# Designing a minibinder against a Chloroflexota single-stranded DNA-binding protein

The target is a single-stranded DNA-binding protein from Chloroflexota.

Target sequence: MASLNKIMLIGNLGQDPELRYTPEGNPVANFSIAVTYRRRVNEEMQDETEWFNVSCFNRTAENVNQYLTKGQKVYVEGRFQSREYVGQDGNQRKSFEVVANDVKFLNTKSEAESMGSKSPTNTEETQSDNSQNQKDTGKEEDLPW

Starting minibinder: SIEEIENVMFEIEFAEEDIRVVENAPENVNLTEADKRRILRHMYAHLMRLMRELRRLIIEYLNQ

The two are predicted to dock like this:
């Protein structure tokens, strides 16, 4: 690499992760996180939210898909890039992309279960679905990074 | 300016809350004590940079 590129973020997931696989069979998980801060601009207090699209691979992707759900707080460390695209309104937009080297879960499993990763009232149903089928989704062309 | 000072104070508050979140997060297979120490070291370095920035802005404001 010609330069240093490292970003470290703490934020909350915007939606459940999506797990996909490369043509070679390697898992990829995608999710967004919201990073919120407060700022005074021209005498008005503003809460500002920055959205980052996170991609992770291999064991990290499997762990993220298994344990994280919408609203969970995470630590993300990786490489940053911005991407430009044309929005639905025809205007040029930016997305903030992170290729994560590391994702750490800052909520307990109990908190994750209460936030929507579980079926009503019990603890193991999501685990039984995790055993096999993820490889069949197979293609990377739909990834936003 | 006063606005800049206030905004850095907000950043410090958020940094302190995030530190508490990491300190209080239970260990799991994904988050070891070594992971917490590494992450907290970065977070305290960031907090120290914010504190120095706050001091600089206060000194600048008092000298105007």
């Amino acid at each position: 690499m010609a330069s240093l590129n490292k970003i470290m973020l703490i934020g909350n997931l915007g939606q459940d992760p999506e797990l996909r696989y490369t043509p070679e069979g390697n898992p990829v998980a995608n999710f967004s996180i919201a990073v919120t801060y407060r700022r005074r601009v021209n005498e008005e207090m503003q809460d500002e939210t920055e959205w980052f699209n996170v991609s992770c691979f291999n064991r990290t992707a499997e762990n993220v898909n298994q344990y994280l759900t919408k609203g969970q707080k995470v630590y993300v460390e990786g490489r940053f890039q911005s991407r430009e695209y044309v929005g639905q309104d025809g205007n040029q937009r930016k997305s903030f992309e992170v290729v994560a080297n590391d994702v750490k879960f800052l909520n307990t499993k109990s908190e994750a279960e209460s936030m929507g990763s579980k079926s009503p009232t019990n603890t193991e149903e999501t685990q039984s679905d995790n055993s096999q089928n993820q490889k069949d989704t197979g293609k990377e062309e739909d990834l936003p990074w | 300016s006063i606005e800049e000072i206030e905004n850095v104070m907000f950043e410090i508050e958020f940094a302190e809350e995030d530190i508490r979140v990491v300190e209080n997060a239970p260990e799991n297979v994904n988050l070891t004590e070594a992971d917490k120490r590494r992450i907290l070291r970065h977070m305290y370095a960031h907090l120290m940079r914010l504190m120095r920035e706050l001091r600089r802005l206060i000194i600048e404001y008092l000298n105007q």

All structures and binding outcomes here are computed predictions, not measurements.

## Round 1: Glu3Asp, Glu6Tyr, His42Pro

Together, Glu3Asp, Glu6Tyr and His42Pro make the binder's predicted hold much looser. In the starting design's first helix, Glu3 hydrogen-bonds to the backbone of target Asn42, and Glu6 forms a salt bridge with target Arg40. In its second, His42 rests against target Met8. The variant cannot be placed reliably. Proline, which lacks a backbone hydrogen-bond donor, may disrupt the second helix.

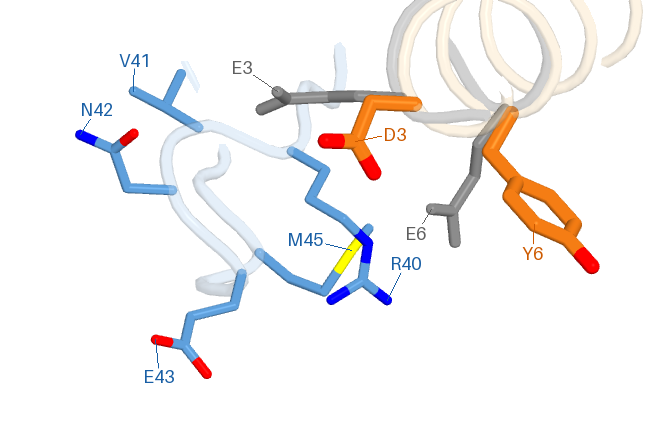
Glu3Asp and Glu6Tyr overlaid on the earlier pose near target Arg40 and Asn42, with old side chains gray, new ones orange and target residues blue. Each close-up shows one of several predicted models, with close polar atoms joined by dashes; the text goes by what most predictions agree on, which may be fewer bonds.

## Round 2: Ala25Val, Asp35Glu, Ile39Trp

All told, this variant is predicted to bind far more weakly. Originally, binder loop residue Ala25 touches target Leu106, while in the second helix Asp35 pairs with target Lys104 and Ile39 meets target Tyr75 and Lys104. No dependable arrangement emerges afterward. All three replacements are larger, so crowding is plausible.

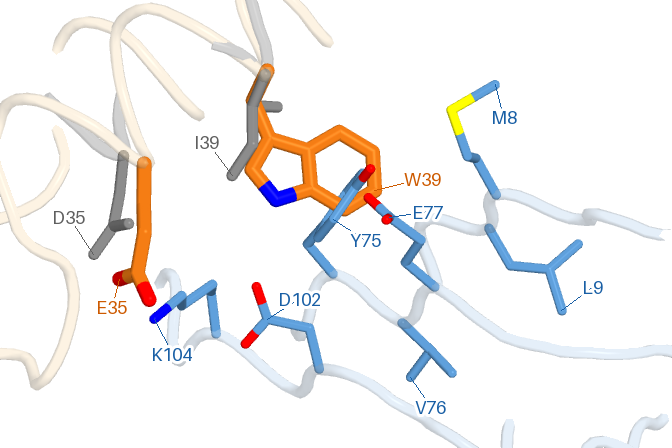
Asp35Glu and Ile39Trp overlaid on the earlier pose near target Tyr75 and Lys104.

## Round 3: Glu3Gly, Asn30Trp, Asp35Tyr

This variant's computed affinity seems lower than that of the running best, and its placement is uncertain. Binder loop residue Asn30 normally hydrogen-bonds to the backbone of target Val103 and Phe105, which tryptophan is unlikely to reproduce. The other edits remove the binder's acidic side chains facing target Asn42 and Lys104. Any of these could matter.

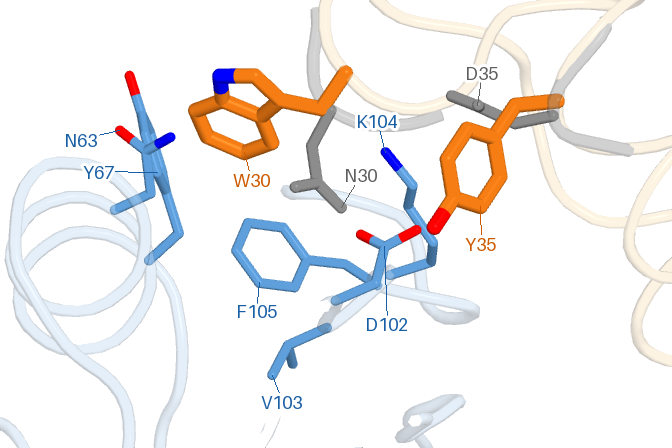
Asn30Trp and Asp35Tyr overlaid on the earlier pose near target Val103, Lys104 and Phe105.

## Round 4: Phe10Thr, Arg38Lys, Ile39Phe

With these edits, predicted affinity falls sharply. In the running best, first-helix Phe10 lies against target Arg38 and Met45, and the binder's own Arg38 forms salt bridges with target Glu77 and Asp102. The variant has no trustworthy pose. Lysine keeps the charge, so suspicion falls on the lost ring at binder position 10 or the added bulk at 39.

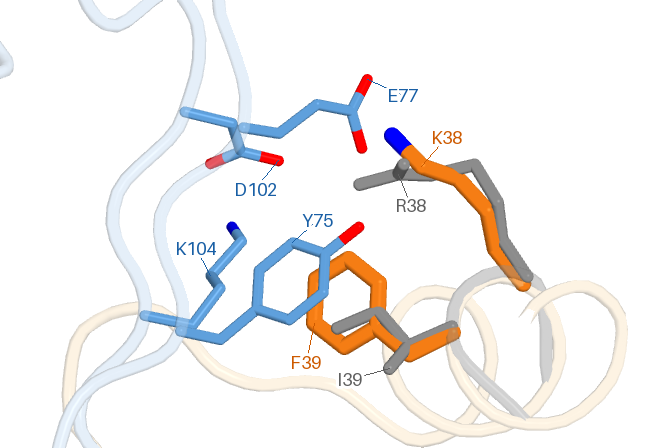
Arg38Lys and Ile39Phe near target Tyr75, Glu77, Asp102 and Lys104.

## Round 5: Val22Ala

Per the model, Val22Ala probably impairs recognition of the target. Val22, late in the binder's first helix, touches target Leu106; alanine makes no lasting contact. The binder shifts, its Val21 leaving that leucine as its Leu31 arrives. Valine's branched hydrocarbon apparently helps seat the helix on this nonpolar spot.

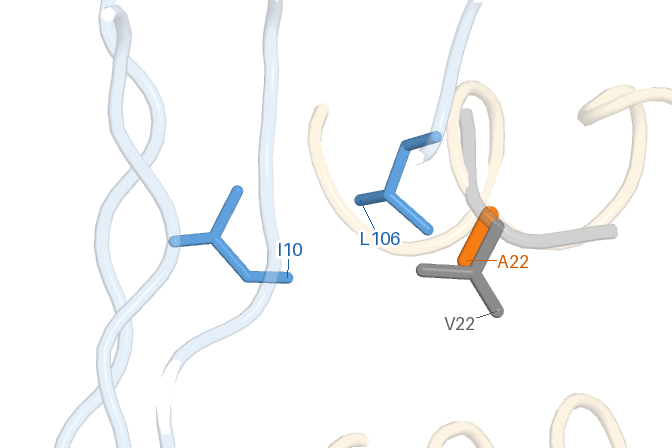
Val22Ala near target Ile10 and Leu106.

## Round 6: Glu3Asp, Ala15Leu, Met43Ala

This combination tightens the binder's predicted hold and becomes the running best. Binder Asp3 only grazes target Arg40 and Asn42, losing the glutamate's hydrogen bond. First-helix position 15 has no steady partner before or after, and second-helix Ala43 gives up methionine's contact with target Ile10. The binder moves, bringing its Leu31 against target Leu106. These contacts do not clearly explain the gain, and no edit can be credited alone.

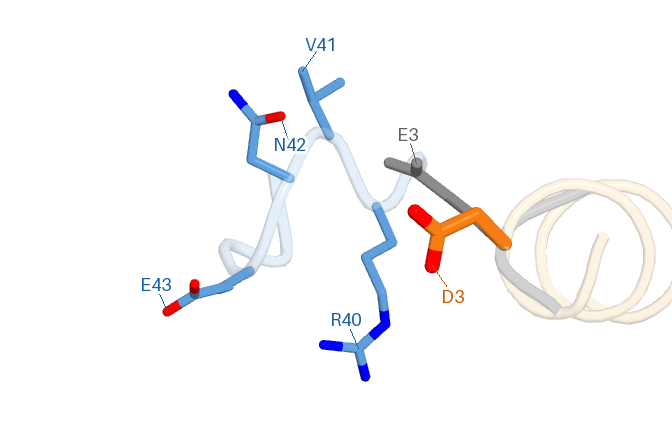
Glu3Asp near target Arg40 and Asn42.

## Round 7: Asn7Glu, Val22Trp, Asn28Val

Overall, this variant is expected to bind much more weakly. Beforehand, binder Asn7 in the first helix and Asn28 in the loop hydrogen-bond to the backbone of target Arg40 and Phe105, respectively. No reliable complex is found afterward. Neither new side chain there can donate such a bond, and binder Trp22 may be too large beside target Leu106.

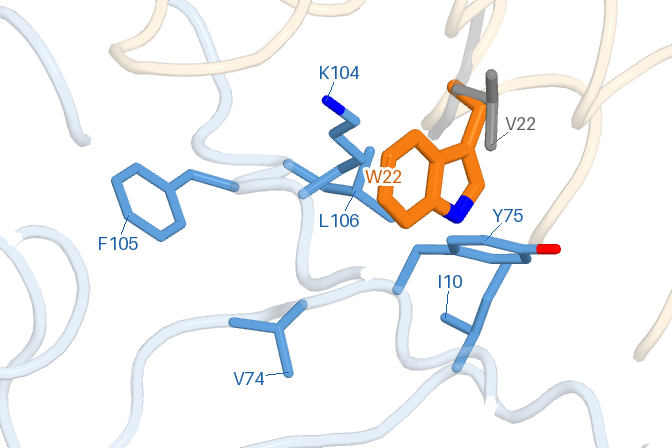
Val22Trp overlaid on the earlier pose near target Ile10, Phe105 and Leu106.

## Round 8: Arg38Asn

The Arg38Asn variant's modelled affinity appears about the same as that of the running best, and the edit is not kept. The short, neutral asparagine loses the salt bridges to target Glu77 and Asp102, merely brushing Glu77. Those bridges seem to contribute little, perhaps because water competes for the charges.

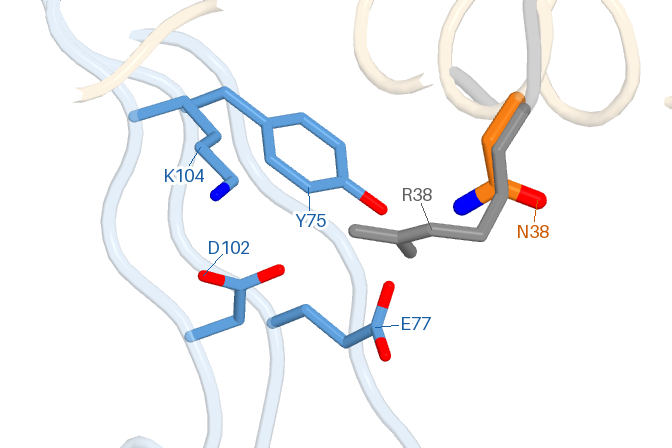
Arg38Asn near target Glu77 and Asp102.

## Round 9: Glu6Tyr

Glu6Tyr raises predicted affinity relative to the running best and is carried forward. Tyrosine gives up the salt bridge to target Arg40 but still lies against it, and aromatic rings suit arginine's flat, charged group. Binder Asp3 takes over the bridge and hydrogen-bonds to the backbone of target Asn42. Binder Phe10 also reaches target Arg39, although binder Asn28 loses its bond to target Phe105.

Target Arg40 now has both an aromatic and an acidic partner, a likely source of the gain. With Asp3 and Tyr6 both accommodated, His42Pro becomes the main suspect in round 1.

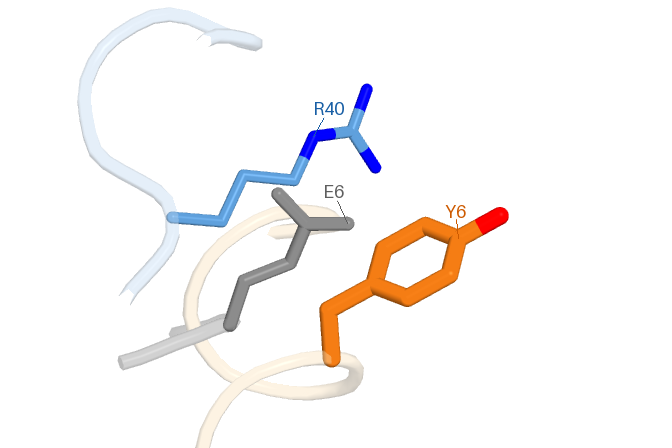
Glu6Tyr beside target Arg40.

## Round 10: Phe10Glu, Val21Glu, Ile39Tyr

According to the model, these edits probably impair recognition severely, leaving the binder's position unresolved. Binder Phe10 had covered target Arg38, Arg39 and Met45, and binder Val21 had touched target Lys73 and Leu106. Glutamate might seem suited to such basic neighbors, but it may replace nonpolar contact poorly. Binder position 39 also grows again beside target Tyr75, so the cause remains open.

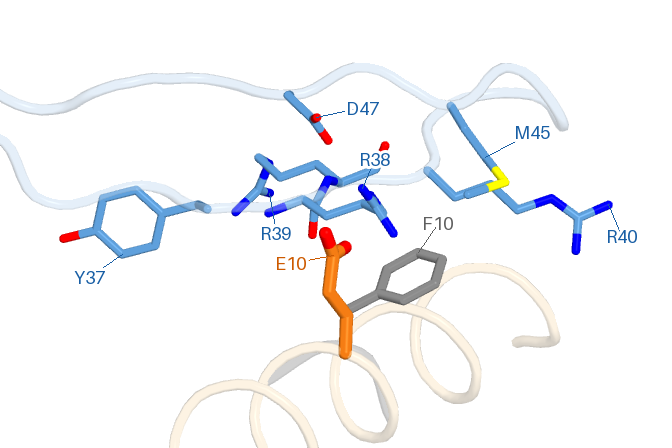
Phe10Glu overlaid on the earlier pose near target Arg38, Arg39 and Met45.

## Round 11: Pro26Leu

Pro26Leu greatly loosens the predicted hold. Proline sits in the binder's loop against target Thr108, and with leucine no credible pose is found. Because proline restricts the backbone, it may hold the loop in a shape that fits the target.

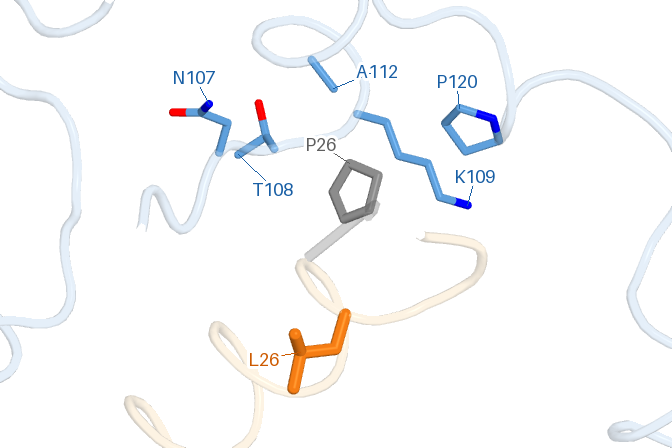
Pro26Leu overlaid on the earlier pose near target Asn107, Thr108 and Lys109.

## Round 12: Glu27Asp, Arg38Lys, Tyr44Trp

On balance, this variant is predicted to bind no differently, and it is set aside. Binder Lys38 preserves the salt bridges to target Glu77 and Asp102. Binder positions 27, in the loop, and 44, in the second helix, have no steady target contact before or after. This tolerance suggests that lysine was not the problem in round 4.

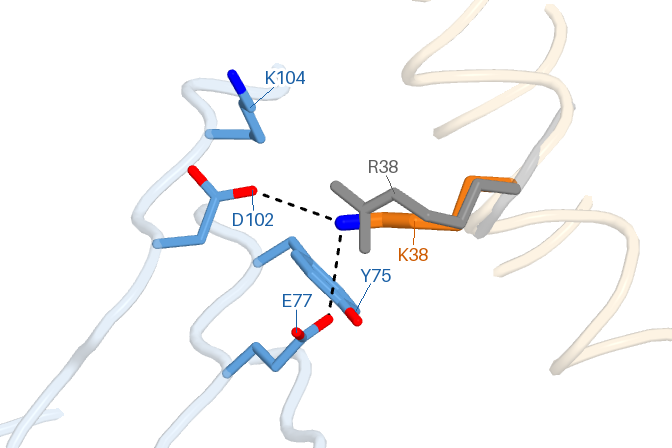
Arg38Lys near target Glu77 and Asp102.

## Round 13: Phe10Tyr

The Phe10Tyr variant's computed affinity looks level with that of the running best, which stays. The binder shifts, and its ring loses target Arg39 while keeping target Arg38 and Met45. Retaining a six-membered aromatic ring seems sufficient, with no evident benefit from the hydroxyl.

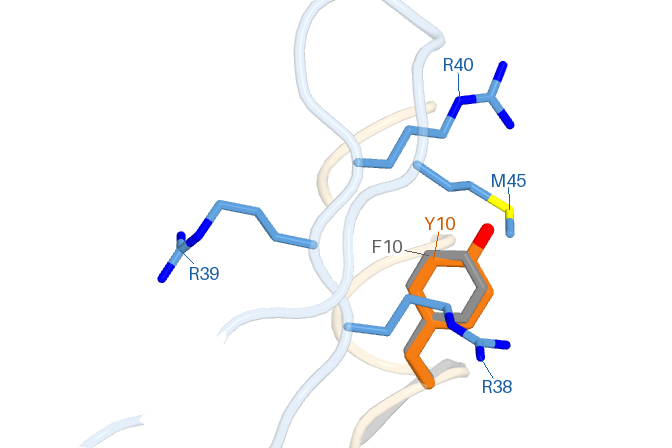
Phe10Tyr near target Arg38, Arg39 and Met45.

## Round 14: Ala25Phe

With Ala25Phe, predicted affinity decreases steeply. Alanine touches only target Leu106, whereas phenylalanine also reaches target Phe105 and Asn107. Elsewhere, binder Val21 loses target Lys73, binder Pro26 loses target Thr108, and binder Leu31 loses target Leu106. The ring appears to act as a wedge, gaining contact at its neighbors' expense.

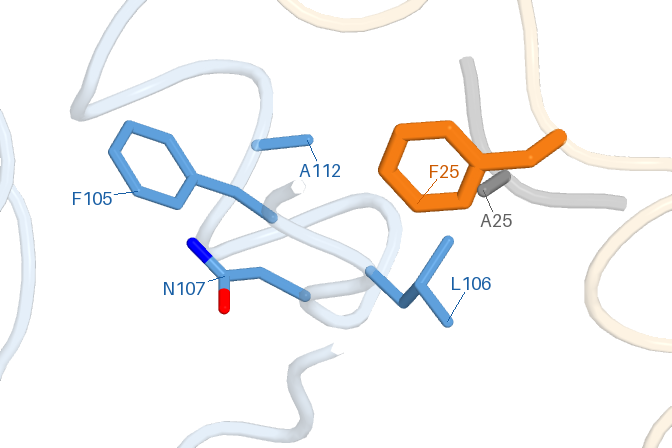
Ala25Phe near target Phe105, Leu106 and Asn107.

## Round 15: Asn7Asp, Phe10His, Met48Glu

The model suggests that these edits strongly impair recognition. Binder Asp7 keeps a hydrogen bond to the backbone of target Arg40, and binder His10 still meets target Arg38 and Met45, but both lose target Arg39. Second-helix position 48 remains without a steady partner.

The binder shifts, and its loop picks up target Lys109 and Tyr67. However, its Asp3 loses the bond to target Asn42, and its Arg38 approaches the like-charged target Lys104. A poorer fit along the first helix may be responsible, though no edit is isolated.

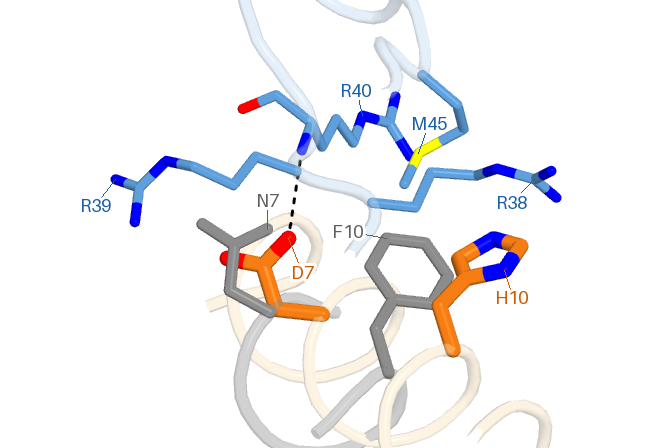
Asn7Asp and Phe10His near target Arg38, Arg39, Arg40 and Met45.

## Round 16: Glu33Arg

Glu33Arg tightens the predicted hold and joins the running best. Neither side chain, early in the binder's second helix, makes steady contact with the target. The pose changes so that binder Asn28 meets target Trp145, while binder Leu31 leaves target Leu106 and binder Ile39 leaves target Lys104. The effect appears indirect. The charge reversal might favor approach of the target's acidic tail, but the contacts do not establish this.

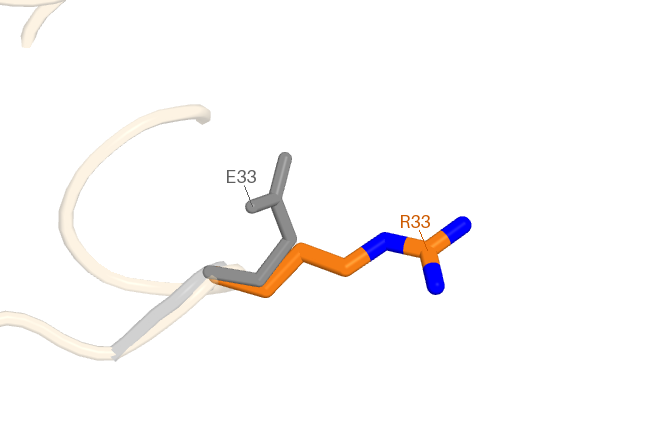
Glu33Arg with the old binder overlaid on the new pose and no target residue close enough to be drawn.

## Round 17: Asp3Tyr, Leu31Glu, His42Trp

Taken together, these edits are predicted to weaken binding greatly, and the variant cannot be positioned with confidence. Tyrosine removes the charge of binder Asp3, which paired with target Arg40 and hydrogen-bonded to the backbone of target Asn42 and Glu43. Glutamate replaces a nonpolar loop contact with target Lys104, and tryptophan adds bulk beside target Met8. Their separate costs are unknown.

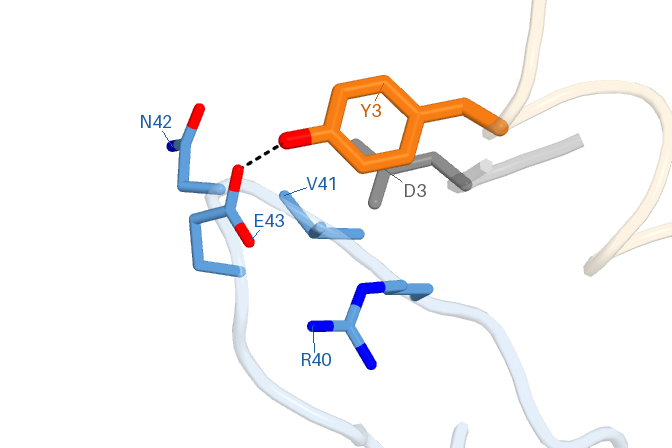
Asp3Tyr near target Arg40, Asn42 and Glu43.

## Round 18: Glu27Gln

The Glu27Gln variant's predicted affinity seems lower than that of the running best. Neither residue has a steady target partner, yet the binder moves: its Pro26 leaves target Thr108 and its Asn28 leaves target Trp145, while its Ile39 regains target Lys104. Since aspartate was tolerated in round 12, negative charge here may help position the loop indirectly.

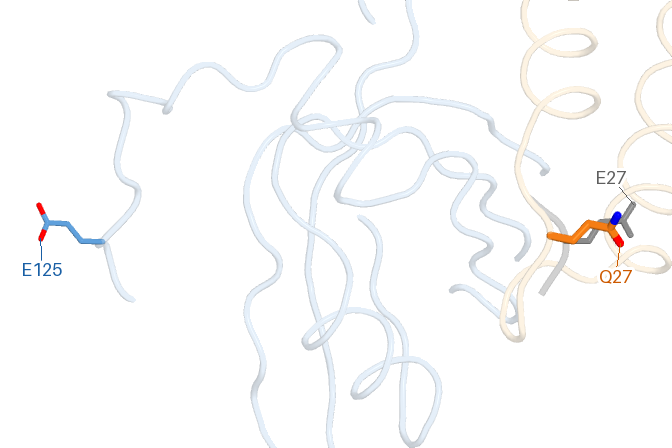
Glu27Gln with target Glu125.

## Round 19: Phe14Tyr

Phe14Tyr leaves predicted affinity matched to the running best and is not adopted. Either ring, on the binder's first helix, lies against target Thr36, Tyr37 and Arg38. The shared aromatic surface presumably does the work.

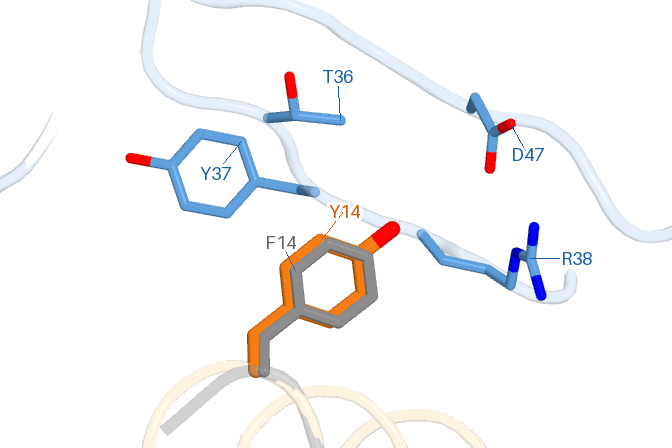
Phe14Tyr near target Thr36, Tyr37 and Arg38.

## The resulting design

The best design overall comes from round 16 and carries Glu3Asp, Glu6Tyr, Ala15Leu, Glu33Arg and Met43Ala. Its interface is modelled with confidence, and its predicted binding is far stronger than the starting design's.

Final sequence: SIDEIYNVMFEIEFLEEDIRVVENAPENVNLTRADKRRILRHAYAHLMRLMRELRRLIIEYLNQ

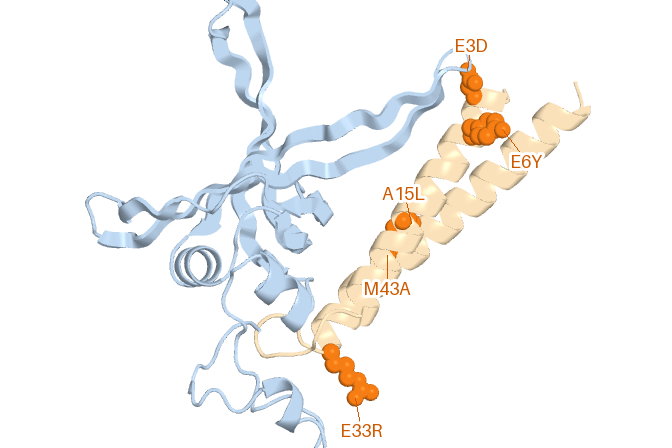
The whole final complex, with the target pale blue, the binder pale orange and side chains that differ from the start as orange spheres.

## What this target wants from a binder

Along the target strand from Thr36 to Arg40, the predictions favor a first helix presenting Asp3 for a salt bridge, Asn7 for a backbone hydrogen bond, and aromatic rings at 6, 10 and 14. Phenylalanine and tyrosine serve about equally at 10 and 14.

Around target Leu106 and Thr108, they favor compact nonpolar binder residues: Val21, Val22, Ala25 and Pro26. Shrinking 22, placing a bulky ring at 25 or replacing the proline with leucine each weakens predicted binding.

The modelled interface also uses binder Asn30 to bond to the target backbone, Leu31 and Asp35 to flank target Lys104, and Ile39 and His42 to meet target Tyr75 and Met8. These were altered only in combinations, so the case against aromatics at 30, 35 and 39, charge at 31, and proline or tryptophan at 42 is tentative.

The salt bridges from binder Arg38 appear dispensable, yet charges outside direct contact can matter. The predictions favor arginine over glutamate at binder position 33, and keeping an acidic side chain at 27.